Researcher: The target is a putative two-component transcriptional regulator of the winged helix family from Paludibacter, possibly just one domain: MENERIIFKAHSEALEKLLKTPSYTIGAYSIDVQKKTLTLGAETTRLTNKELHLLILLAANPNVMLERKYLLETIWDENNYFNGRSMDVYLCKLRKLLKADTNLIIINIHGKGYKLIAPSK

The starting design is an 89-residue minibinder: MTDEEKAFALVERLILEGKTPEEIALTVFVEYPAMMESPALVEFLDEKSKSPSRKIREGARRFKAYLPDYRIAHRIVDREDERRRRGNQ

A model of the two together, with the target as the first chain:
């Protein structure tokens, strides 16, 4: 009980820390955390909470595989089958949102996790 | 070729490349989003489950098994996103 509360709080604090950064840049896109928007040039798209959270986690960890368990525990607060399928759907939506920058791609690594491929900078 | 025929060719190619259902879904959703919900995809995968190629048979069966829960999750995600838009009004 108390150990579960401590683990849950640590995951929540990790996400909250990322949410304190006001913006992120991913290739040609910018993310405004307060407005929950993704902008490329003159085009701006609103993000849902799950889209924003997944995207900033990936943007903070470019070119590194984030495991399914980590993503589910951090954003959904638990790793279960149905949340896993919902995450897959959100990642499909995010891959589509990023397709205009051909140097960026969200990939799935053999069913084990997701990675944002981005140029080194 | 029709968009449907192009989508089927893409799915078969990804199976031959050894992609997982999650990897196939990522690609097909971006290029042919309506195909992820199409009954024709299930029929195509049923046909490919009888292919002389073991790799195509196994990949088709694996992707077919993935689709029902993906489709349910997609509807749930869309419903949640719609509620949040209404709740923000």
């Amino acid at each position: 009980m108390e150990n579960e509360r401590i683990i849950f709080k640590a995951h929540s604090e990790a996400l909250e820390k990322l949410l304190k950064t006001p913006s992120y840049t991913i290739g040609a896109y910018s993310i405004d955390v307060q407005k929950k928007t993704l902008t490329l040039g003159a085009e701006t798209t609103r993000l849902t909470n799950k889209e924003l959270h997944l995207l900033i986690l990936l943007a903070a960890n470019p070119n590194v595989m984030l495991e399914r368990k980590y993503l589910l525990e951090t954003i959904w607060d638990e790793n279960n089958y149905f949340n896993g399928r919902s995450m897959d759907v959100y990642l499909c939506k995010l891959r589509k949102l990023l397709k205009a920058d051909t140097n960026l791609i969200i990939i799935n690594i053999h069913g084990k996790g997701y990675k944002l491929i981005a140029p080194s900078k | 070729m029709t968009d449907e025929e192009k989508a089927f060719a893409l799915v078969e190619r990804l199976i031959l490349e050894g992609k997982t259902p999650e990897e196939i879904a990522l690609t097909v959703f971006v290029e042919y989003p309506a195909m992820m919900e199409s009954p024709a995809l299930v029929e195509f995968l049923d046909e490919k489950s009888k292919s002389p190629s073991r790799k195509i048979r196994e990949g088709a069966r694996r992707f077919k098994a993935y689709l029902p829960d993906y489709r349910i999750a997609h509807r749930i995600v869309d419903r949640e996103d719609e509620r949040r838009r209404r709740g923000n009004q």

How does it sit?

Modeller: All structures and outcomes here are computed predictions, not measurements. The binder mainly uses two helices. Helix 2 sets Leu26, Phe29 and Val30 against the target's surface around Cys92, Arg95 and Lys96. Helix 5 runs along the target's Tyr81, Arg85, Val89 and Lys93. Each design changes the best binder so far, the incumbent, and is compared with it.

Researcher: Take Glu22 to His, Thr27 to Tyr and Val77 to Ser. In helix 2, Glu22 forms a salt bridge with target Arg85, and Thr27 grazes target Arg95. Val77, in helix 5, rests on target Ser86, Val89, Tyr90 and Lys93.

Modeller: Predicted affinity is far lower, and no reliable pose emerges. Serine may leave Val77's patch underfilled, but the three changes cannot be separated.

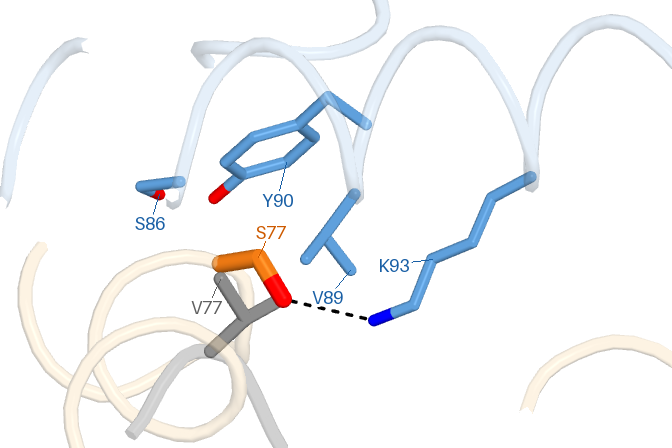
Val77 to Ser, with the old side chain gray, the new one orange, and target Ser86, Val89, Tyr90 and Lys93 blue. These views use one predicted model apiece and draw its polar contacts as dashes; the text counts only contacts that most of the models share.

Researcher: What about Glu22 to Asp, Ala25 to Pro and Leu26 to Met, all in helix 2? Glu22 pairs with target Arg85, Ala25 brushes target Cys92, and Leu26 nestles among target Cys92, Arg95, Ile107, Asn108 and Tyr114.

Modeller: This ranks far lower. Asp22 hydrogen-bonds to target Asn108, Met26 shifts to target Asp88 and Leu91, and binder Phe29 and Tyr70 lose target Cys92. Pro25 makes no lasting contact and may distort the helix.

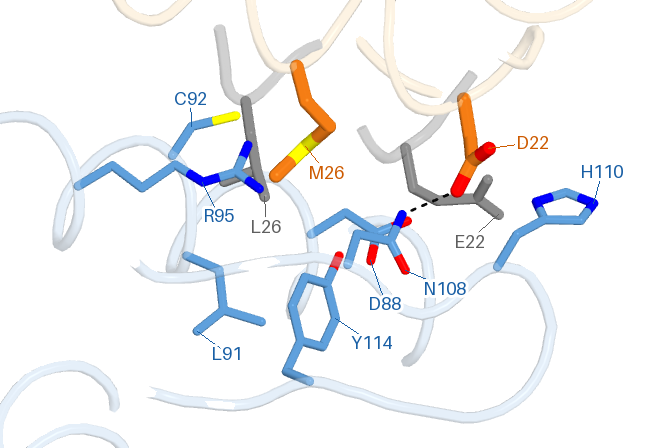
Leu26 to Met and Glu22 to Asp, with target Asp88, Leu91, Cys92 and Asn108.

Researcher: Next are Thr20 to Val, Tyr70 to Arg and Asp78 to Asn. Thr20, in a loop, touches target His110. In helix 5, Tyr70 covers target Val89 and Cys92, and Asp78 pairs with target Lys93.

Modeller: They are predicted to destabilize the complex greatly, leaving its arrangement uncertain. Adding a positive charge and removing a negative one plausibly suits this basic surface poorly.

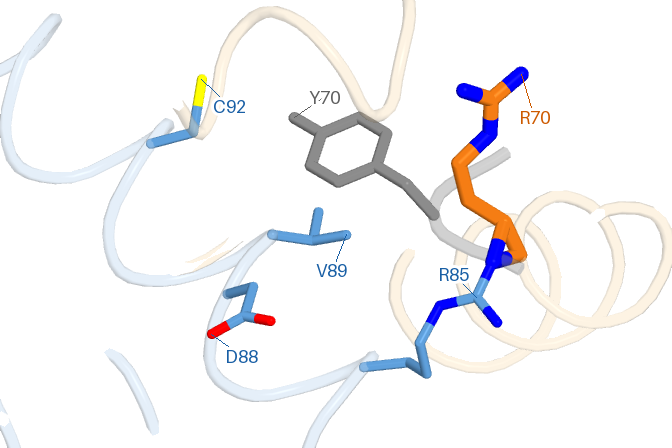
Tyr70 to Arg, with target Arg85, Asp88, Val89 and Cys92.

Researcher: And Asp78 to Pro alone, at that salt bridge to target Lys93?

Modeller: It is predicted to be strongly deleterious, with no dependable pose. Proline has neither the charge nor the backbone hydrogen that a helix uses for bonding, so either loss could matter.

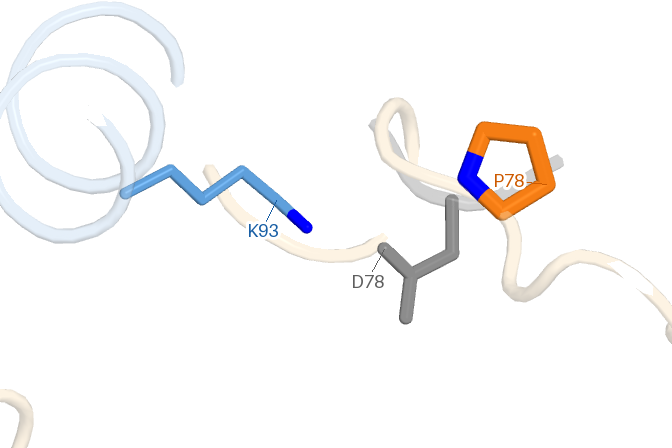
Asp78 to Pro, laid onto the incumbent's pose, with target Lys93.

Researcher: Consider Leu26 to Gln, Val30 to Glu and Glu37 to Asp. Leu26 sits between target Cys92 and Tyr114, and Val30 meets target Arg95, Lys96 and Lys99. Glu37, in helix 3, has no stable contact.

Modeller: The design ranks much lower. Gln26 hydrogen-bonds to the target's Asn108, Tyr114 and Asp88 backbone, while Glu30 moves onto target Cys92, which binder Phe29 and Tyr70 lose. The new bonds apparently cannot repay the lost nonpolar packing.

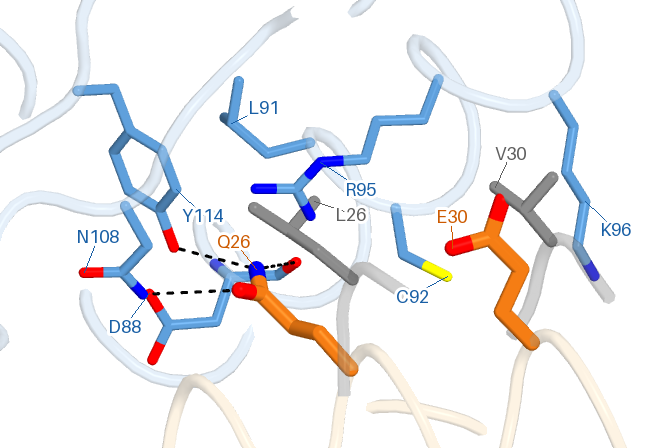
Leu26 to Gln and Val30 to Glu, with target Asp88, Cys92, Asn108 and Tyr114.

Researcher: What does Ala73 to Ile do? The alanine, in helix 5, lies against target Arg85.

Modeller: It is predicted to weaken binding sharply. Ile73 keeps that contact and reaches target Phe82, but helix 2's contacts rearrange, and binder Thr20 loses target His110. The added bulk may lever the binder out of position.

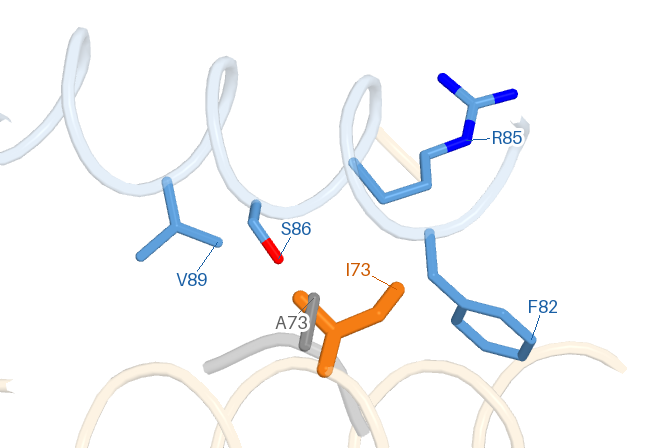
Ala73 to Ile, with target Phe82, Arg85, Ser86 and Val89.

Researcher: Now Thr20 to Val, Val30 to Gly and Ala73 to Gly. On the target, the old residues touch His110, the patch around Lys96, and Arg85, respectively.

Modeller: Predicted affinity is much lower, and the binder cannot be placed reliably. Glycine removes packing surface and tends to loosen helices, which could affect both contact helices here.

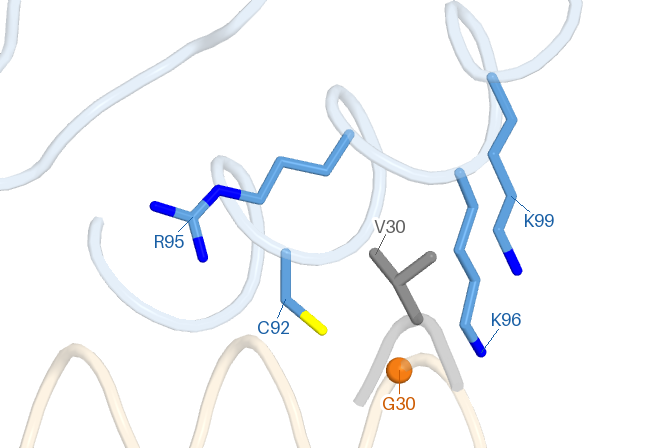
Val30 to Gly, with target Cys92, Arg95, Lys96 and Lys99.

Researcher: What of Leu26 to Gln by itself, in the site lined by target Cys92, Ile107 and Tyr114?

Modeller: That alone is predicted to be highly deleterious, and no clear pose remains. Glutamine is similar in size but polar, so the site probably needs a hydrophobic occupant.

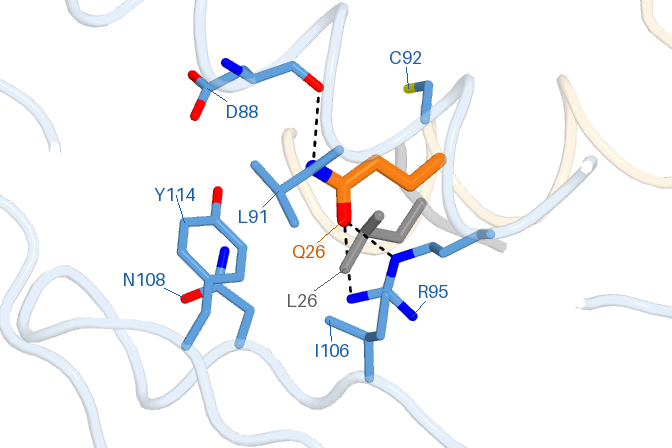
Leu26 to Gln, with target Cys92, Arg95, Asn108 and Tyr114.

Researcher: And Glu23 to Val? This helix 2 glutamate leans on target Asn108.

Modeller: It ranks far lower, without a trustworthy pose. That modest contact hardly explains so large an effect, though valine's shorter reach, lack of polarity and poorer fit to helices might contribute.

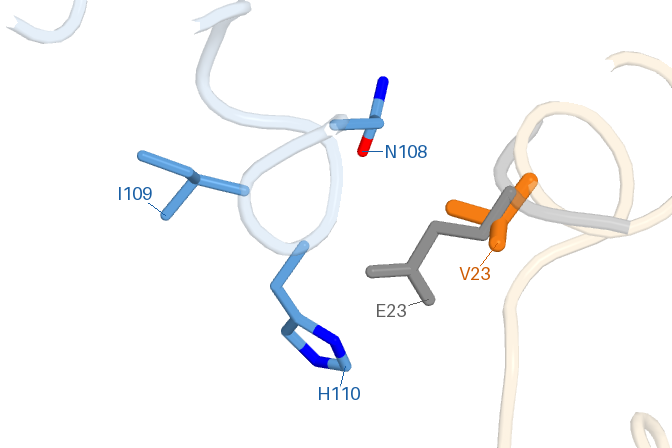
Glu23 to Val, with target Asn108, Ile109 and His110.

Researcher: Take Thr20 to Ser, Glu22 to Lys and Leu26 to Ile. Their present target partners include His110, Arg85 and Tyr114, respectively.

Modeller: The combination is predicted to weaken binding greatly, and its placement is unresolved. Lysine could repel target Arg85, and isoleucine's earlier branching may fit leucine's site badly.

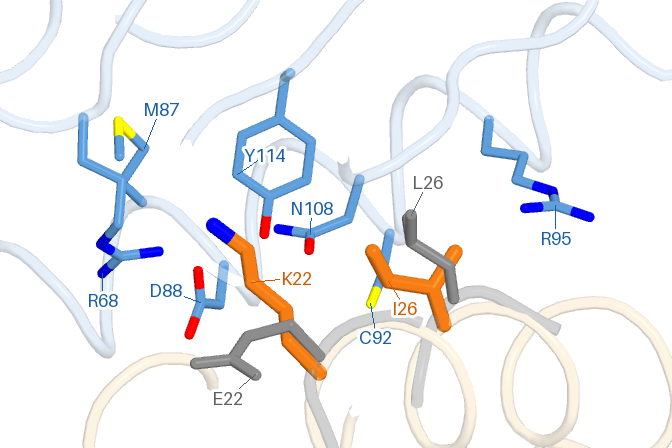
Glu22 to Lys and Leu26 to Ile, laid onto the incumbent's pose, with target Arg68, Asp88, Cys92 and Tyr114.

Researcher: How about Phe29 to Met? The ring spans target Cys92, Lys93 and Lys96.

Modeller: Predicted affinity is lower. Met29 retains only target Cys92, suggesting that a slim, flexible chain covers the lysines' hydrocarbon stems less well than a ring.

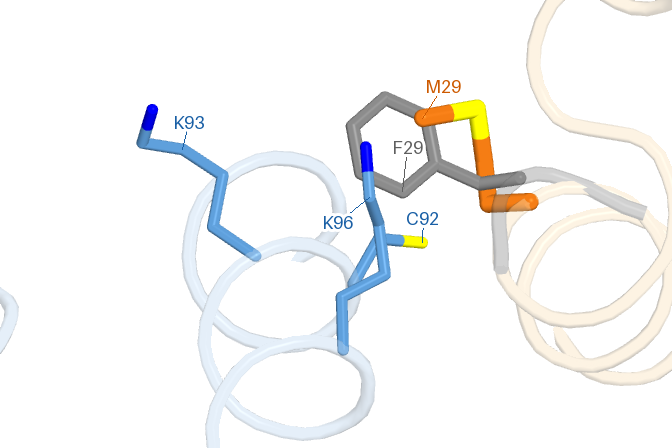
Phe29 to Met, with target Cys92, Lys93 and Lys96.

Researcher: Next come Glu22 to Lys, Ala25 to Asp and Asp69 to Ile. Glu22 pairs with target Arg85, and Ala25 skims target Cys92. Asp69, in helix 5, hydrogen-bonds to target Tyr81 and touches target Arg85.

Modeller: These are predicted to destabilize the complex severely, with no settled pose. Removing both acids beside target Arg85 is a possible cause, as is putting a charge at position 25.

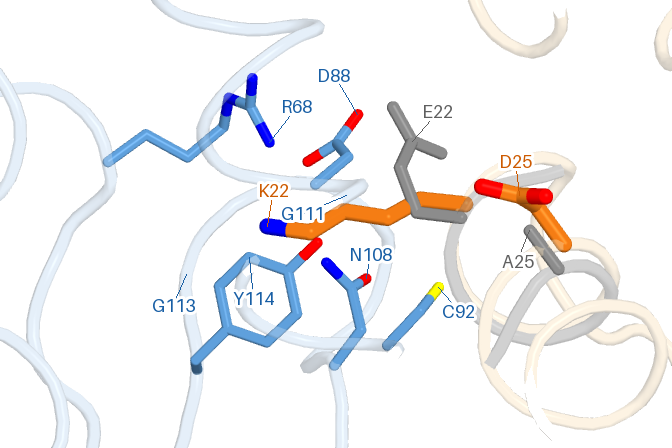
Glu22 to Lys and Ala25 to Asp, laid onto the incumbent's pose, with target Arg68, Asp88, Cys92 and Asn108.

Researcher: What about Thr27 to Ile, where the threonine grazes target Arg95?

Modeller: It is predicted to strengthen binding and becomes the incumbent. Ile27 still only grazes that arginine, and binder Glu22 loses target Asn108, so the contacts do not explain the gain. Isoleucine may support the helix better.

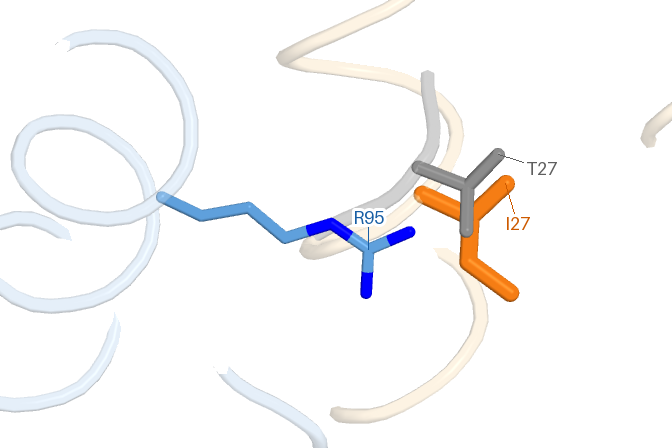
Thr27 to Ile, with target Arg95.

Researcher: With Ile27 kept, consider Glu22 to Gln, Asp69 to Glu and Gly87 to Arg. Glu22 meets target Arg85 and Gly111, Asp69 meets target Tyr81 and Arg85, and Gly87, in a loop, has no regular partner.

Modeller: This ranks lower. Glu69 keeps the aspartate's contacts and adds a salt bridge to target Arg85, while Gln22 loses its own and makes only glancing contacts. Arg87 finds no partner. The contacts leave the cause unclear.

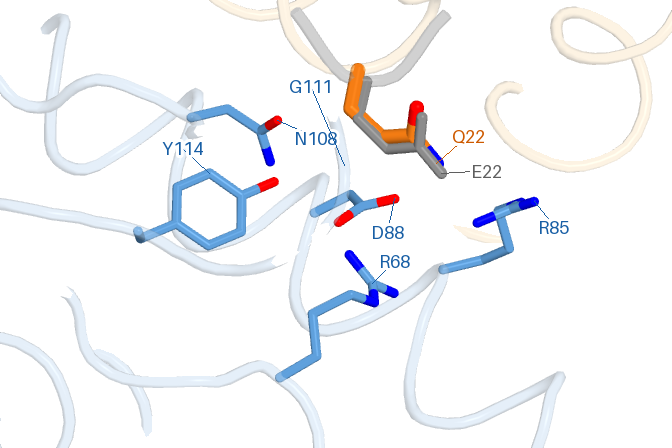
Glu22 to Gln, with target Arg85, Asp88, Asn108 and Gly111.

Researcher: And Val30 to Leu, Pro33 to Asp and Tyr70 to Leu? Val30 touches target Arg95, Lys96 and Lys99. Pro33, in helix 3, just reaches target Lys96, and Tyr70 covers target Val89 and Cys92.

Modeller: Together they are predicted to be deleterious. Asp33 gains a salt bridge to target Lys96, but Leu30 loses target Lys99, Leu70 loses target Cys92, and binder Phe29 disengages. The lost packing may outweigh the new bridge.

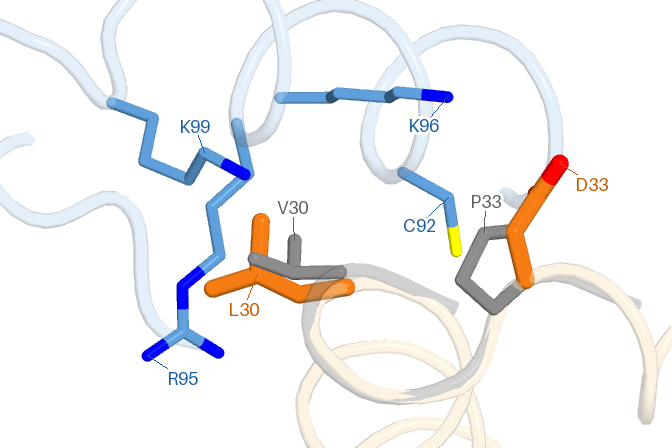
Val30 to Leu and Pro33 to Asp, with target Cys92, Arg95, Lys96 and Lys99.

Researcher: Now Glu23 to Asp, Phe29 to Tyr and Ala73 to Met. In the incumbent, Glu23 touches target Asn108 and hydrogen-bonds to the backbone of target His110. Phe29 spans target Cys92, Lys93 and Lys96, and Ala73 faces target Arg85.

Modeller: Predicted affinity is far lower, with no convincing pose. Methionine may crowd position 73, as isoleucine seems to, and aspartate may be too short for the backbone bond.

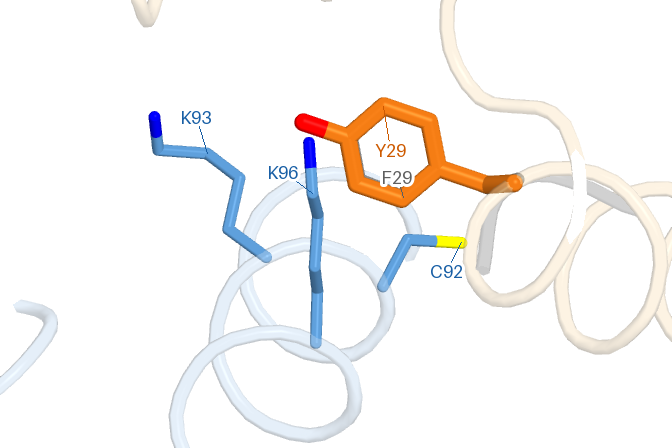
Phe29 to Tyr, with target Cys92, Lys93 and Lys96.

Researcher: What of Glu22 to Asp, Ala25 to Tyr and Leu26 to Asp? On the target, the old residues respectively pair with Arg85, brush Cys92 and fill the site beside Tyr114.

Modeller: The design ranks much lower, and its binding geometry is uncertain. Burying a charge in Leu26's place is probably costly, and tyrosine may be too large for position 25.

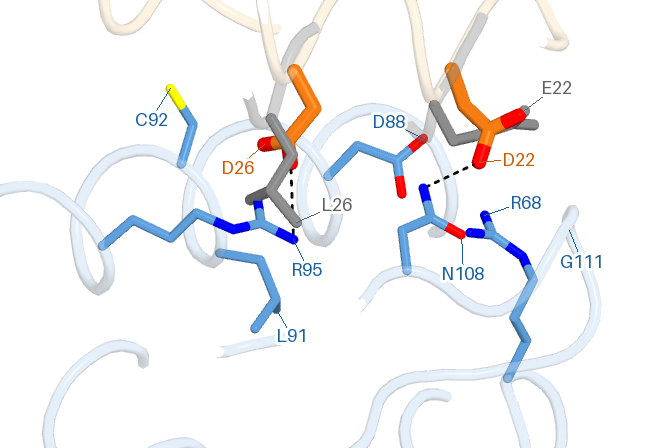
Leu26 to Asp and Glu22 to Asp, with target Asp88, Cys92, Arg95 and Asn108.

Researcher: Take Glu22 to Gln, Pro52 to Gly and Arg84 to Glu. Glu22 pairs with target Arg85 but lies near the like charge of target Asp88. Pro52, in a loop, has no persistent contact. Arg84, in helix 5, sits near target Lys36.

Modeller: The set is predicted to be beneficial, and all three carry forward. Glu84 forms a salt bridge with target Lys36, touches target Thr48 and hydrogen-bonds to target Asn49. Binder Asp81 gains target Tyr90, and binder Arg85 pairs with target Glu51. Gln22 makes only faint contacts, and Gly52 none that last. Turning repulsion into attraction at position 84 is a plausible explanation, though no design isolates it.

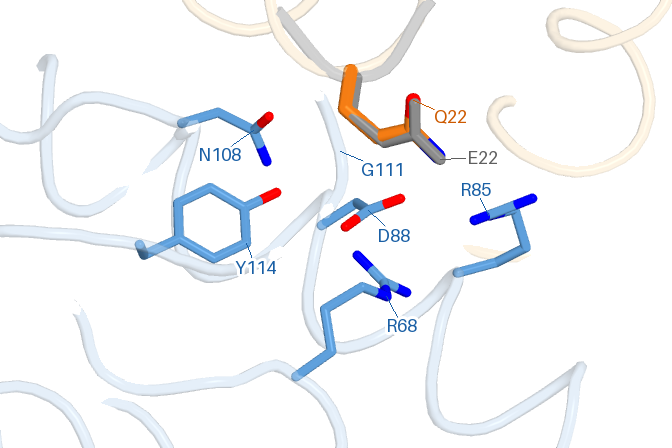
Glu22 to Gln, with target Arg68, Arg85, Asp88 and Gly111.

Researcher: On that incumbent, what does Glu82 to Arg do? This helix 5 residue has no consistent target contact.

Modeller: It is predicted to stabilize the complex and is kept. Arg82 has no steady partner either. Elsewhere, binder Val30 gains target Cys92, binder Glu31 pairs with target Lys99, and binder Tyr70 reaches target Asp88, while binder Phe29 loses its packing. The effect seems indirect, perhaps through altered charge interactions within the binder.

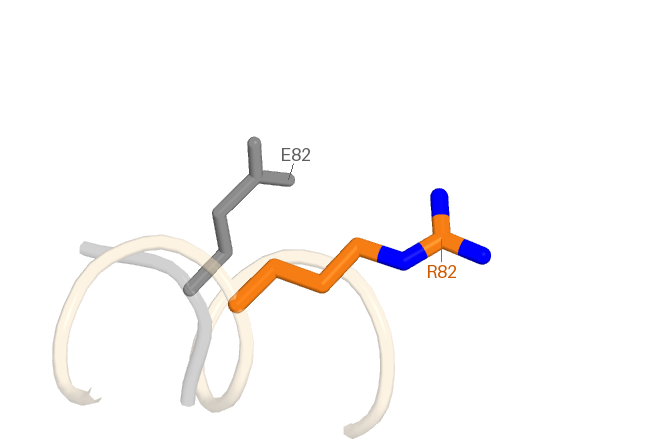
Glu82 to Arg, with no target residue close enough to draw.

Researcher: Which design is best overall?

Modeller: The one carrying Thr27 to Ile, Glu22 to Gln, Pro52 to Gly, Arg84 to Glu and Glu82 to Arg. It ranks far higher than the start, with a confidently predicted interface: MTDEEKAFALVERLILEGKTPQEIALIVFVEYPAMMESPALVEFLDEKSKSGSRKIREGARRFKAYLPDYRIAHRIVDREDRRERRGNQ

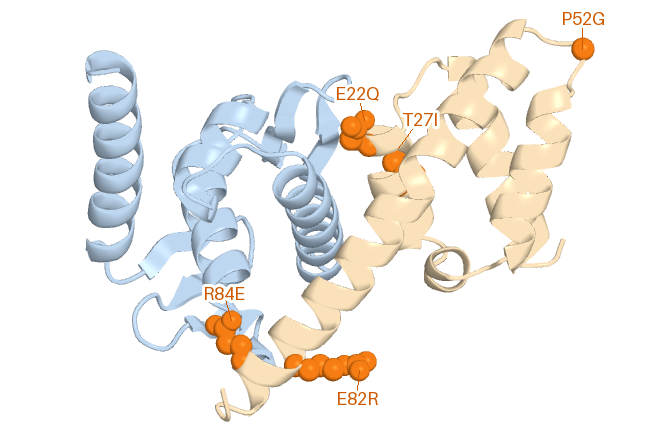
The final complex, with the target pale blue, the binder pale orange, and side chains that differ from the start as orange spheres.

Researcher: What does this target want from a binder?

Modeller: The predictions favor a closely fitted nonpolar center. Single changes support leucine at binder position 26, beside target Cys92 and Tyr114, and a small alanine at 73, against target Arg85. Binder Val30, Tyr70 and Val77 complete the packing, though their evidence comes only from combined changes. Phenylalanine is favored over methionine at 29, yet its contacts are absent from the best design.

Around that center, they favor complementary polar groups: binder Glu23 at the backbone of target His110, Tyr66 at target Asp88, and Asp69 at target Tyr81. The binder's Glu31, Asp81 and Glu84 meet the target's Lys99, Lys93 and Lys36, and binder Arg85 meets target Glu51. Position 22 need not be acidic, and binder Ile27 and Arg82 appear to help indirectly.

They disfavor polar residues at 26, bulk at 73, valine at 23, proline at 78, and probably proline or glycine elsewhere in the contact helices. Designs that gain hydrogen bonds or a salt bridge while replacing the central packing residues still rank lower.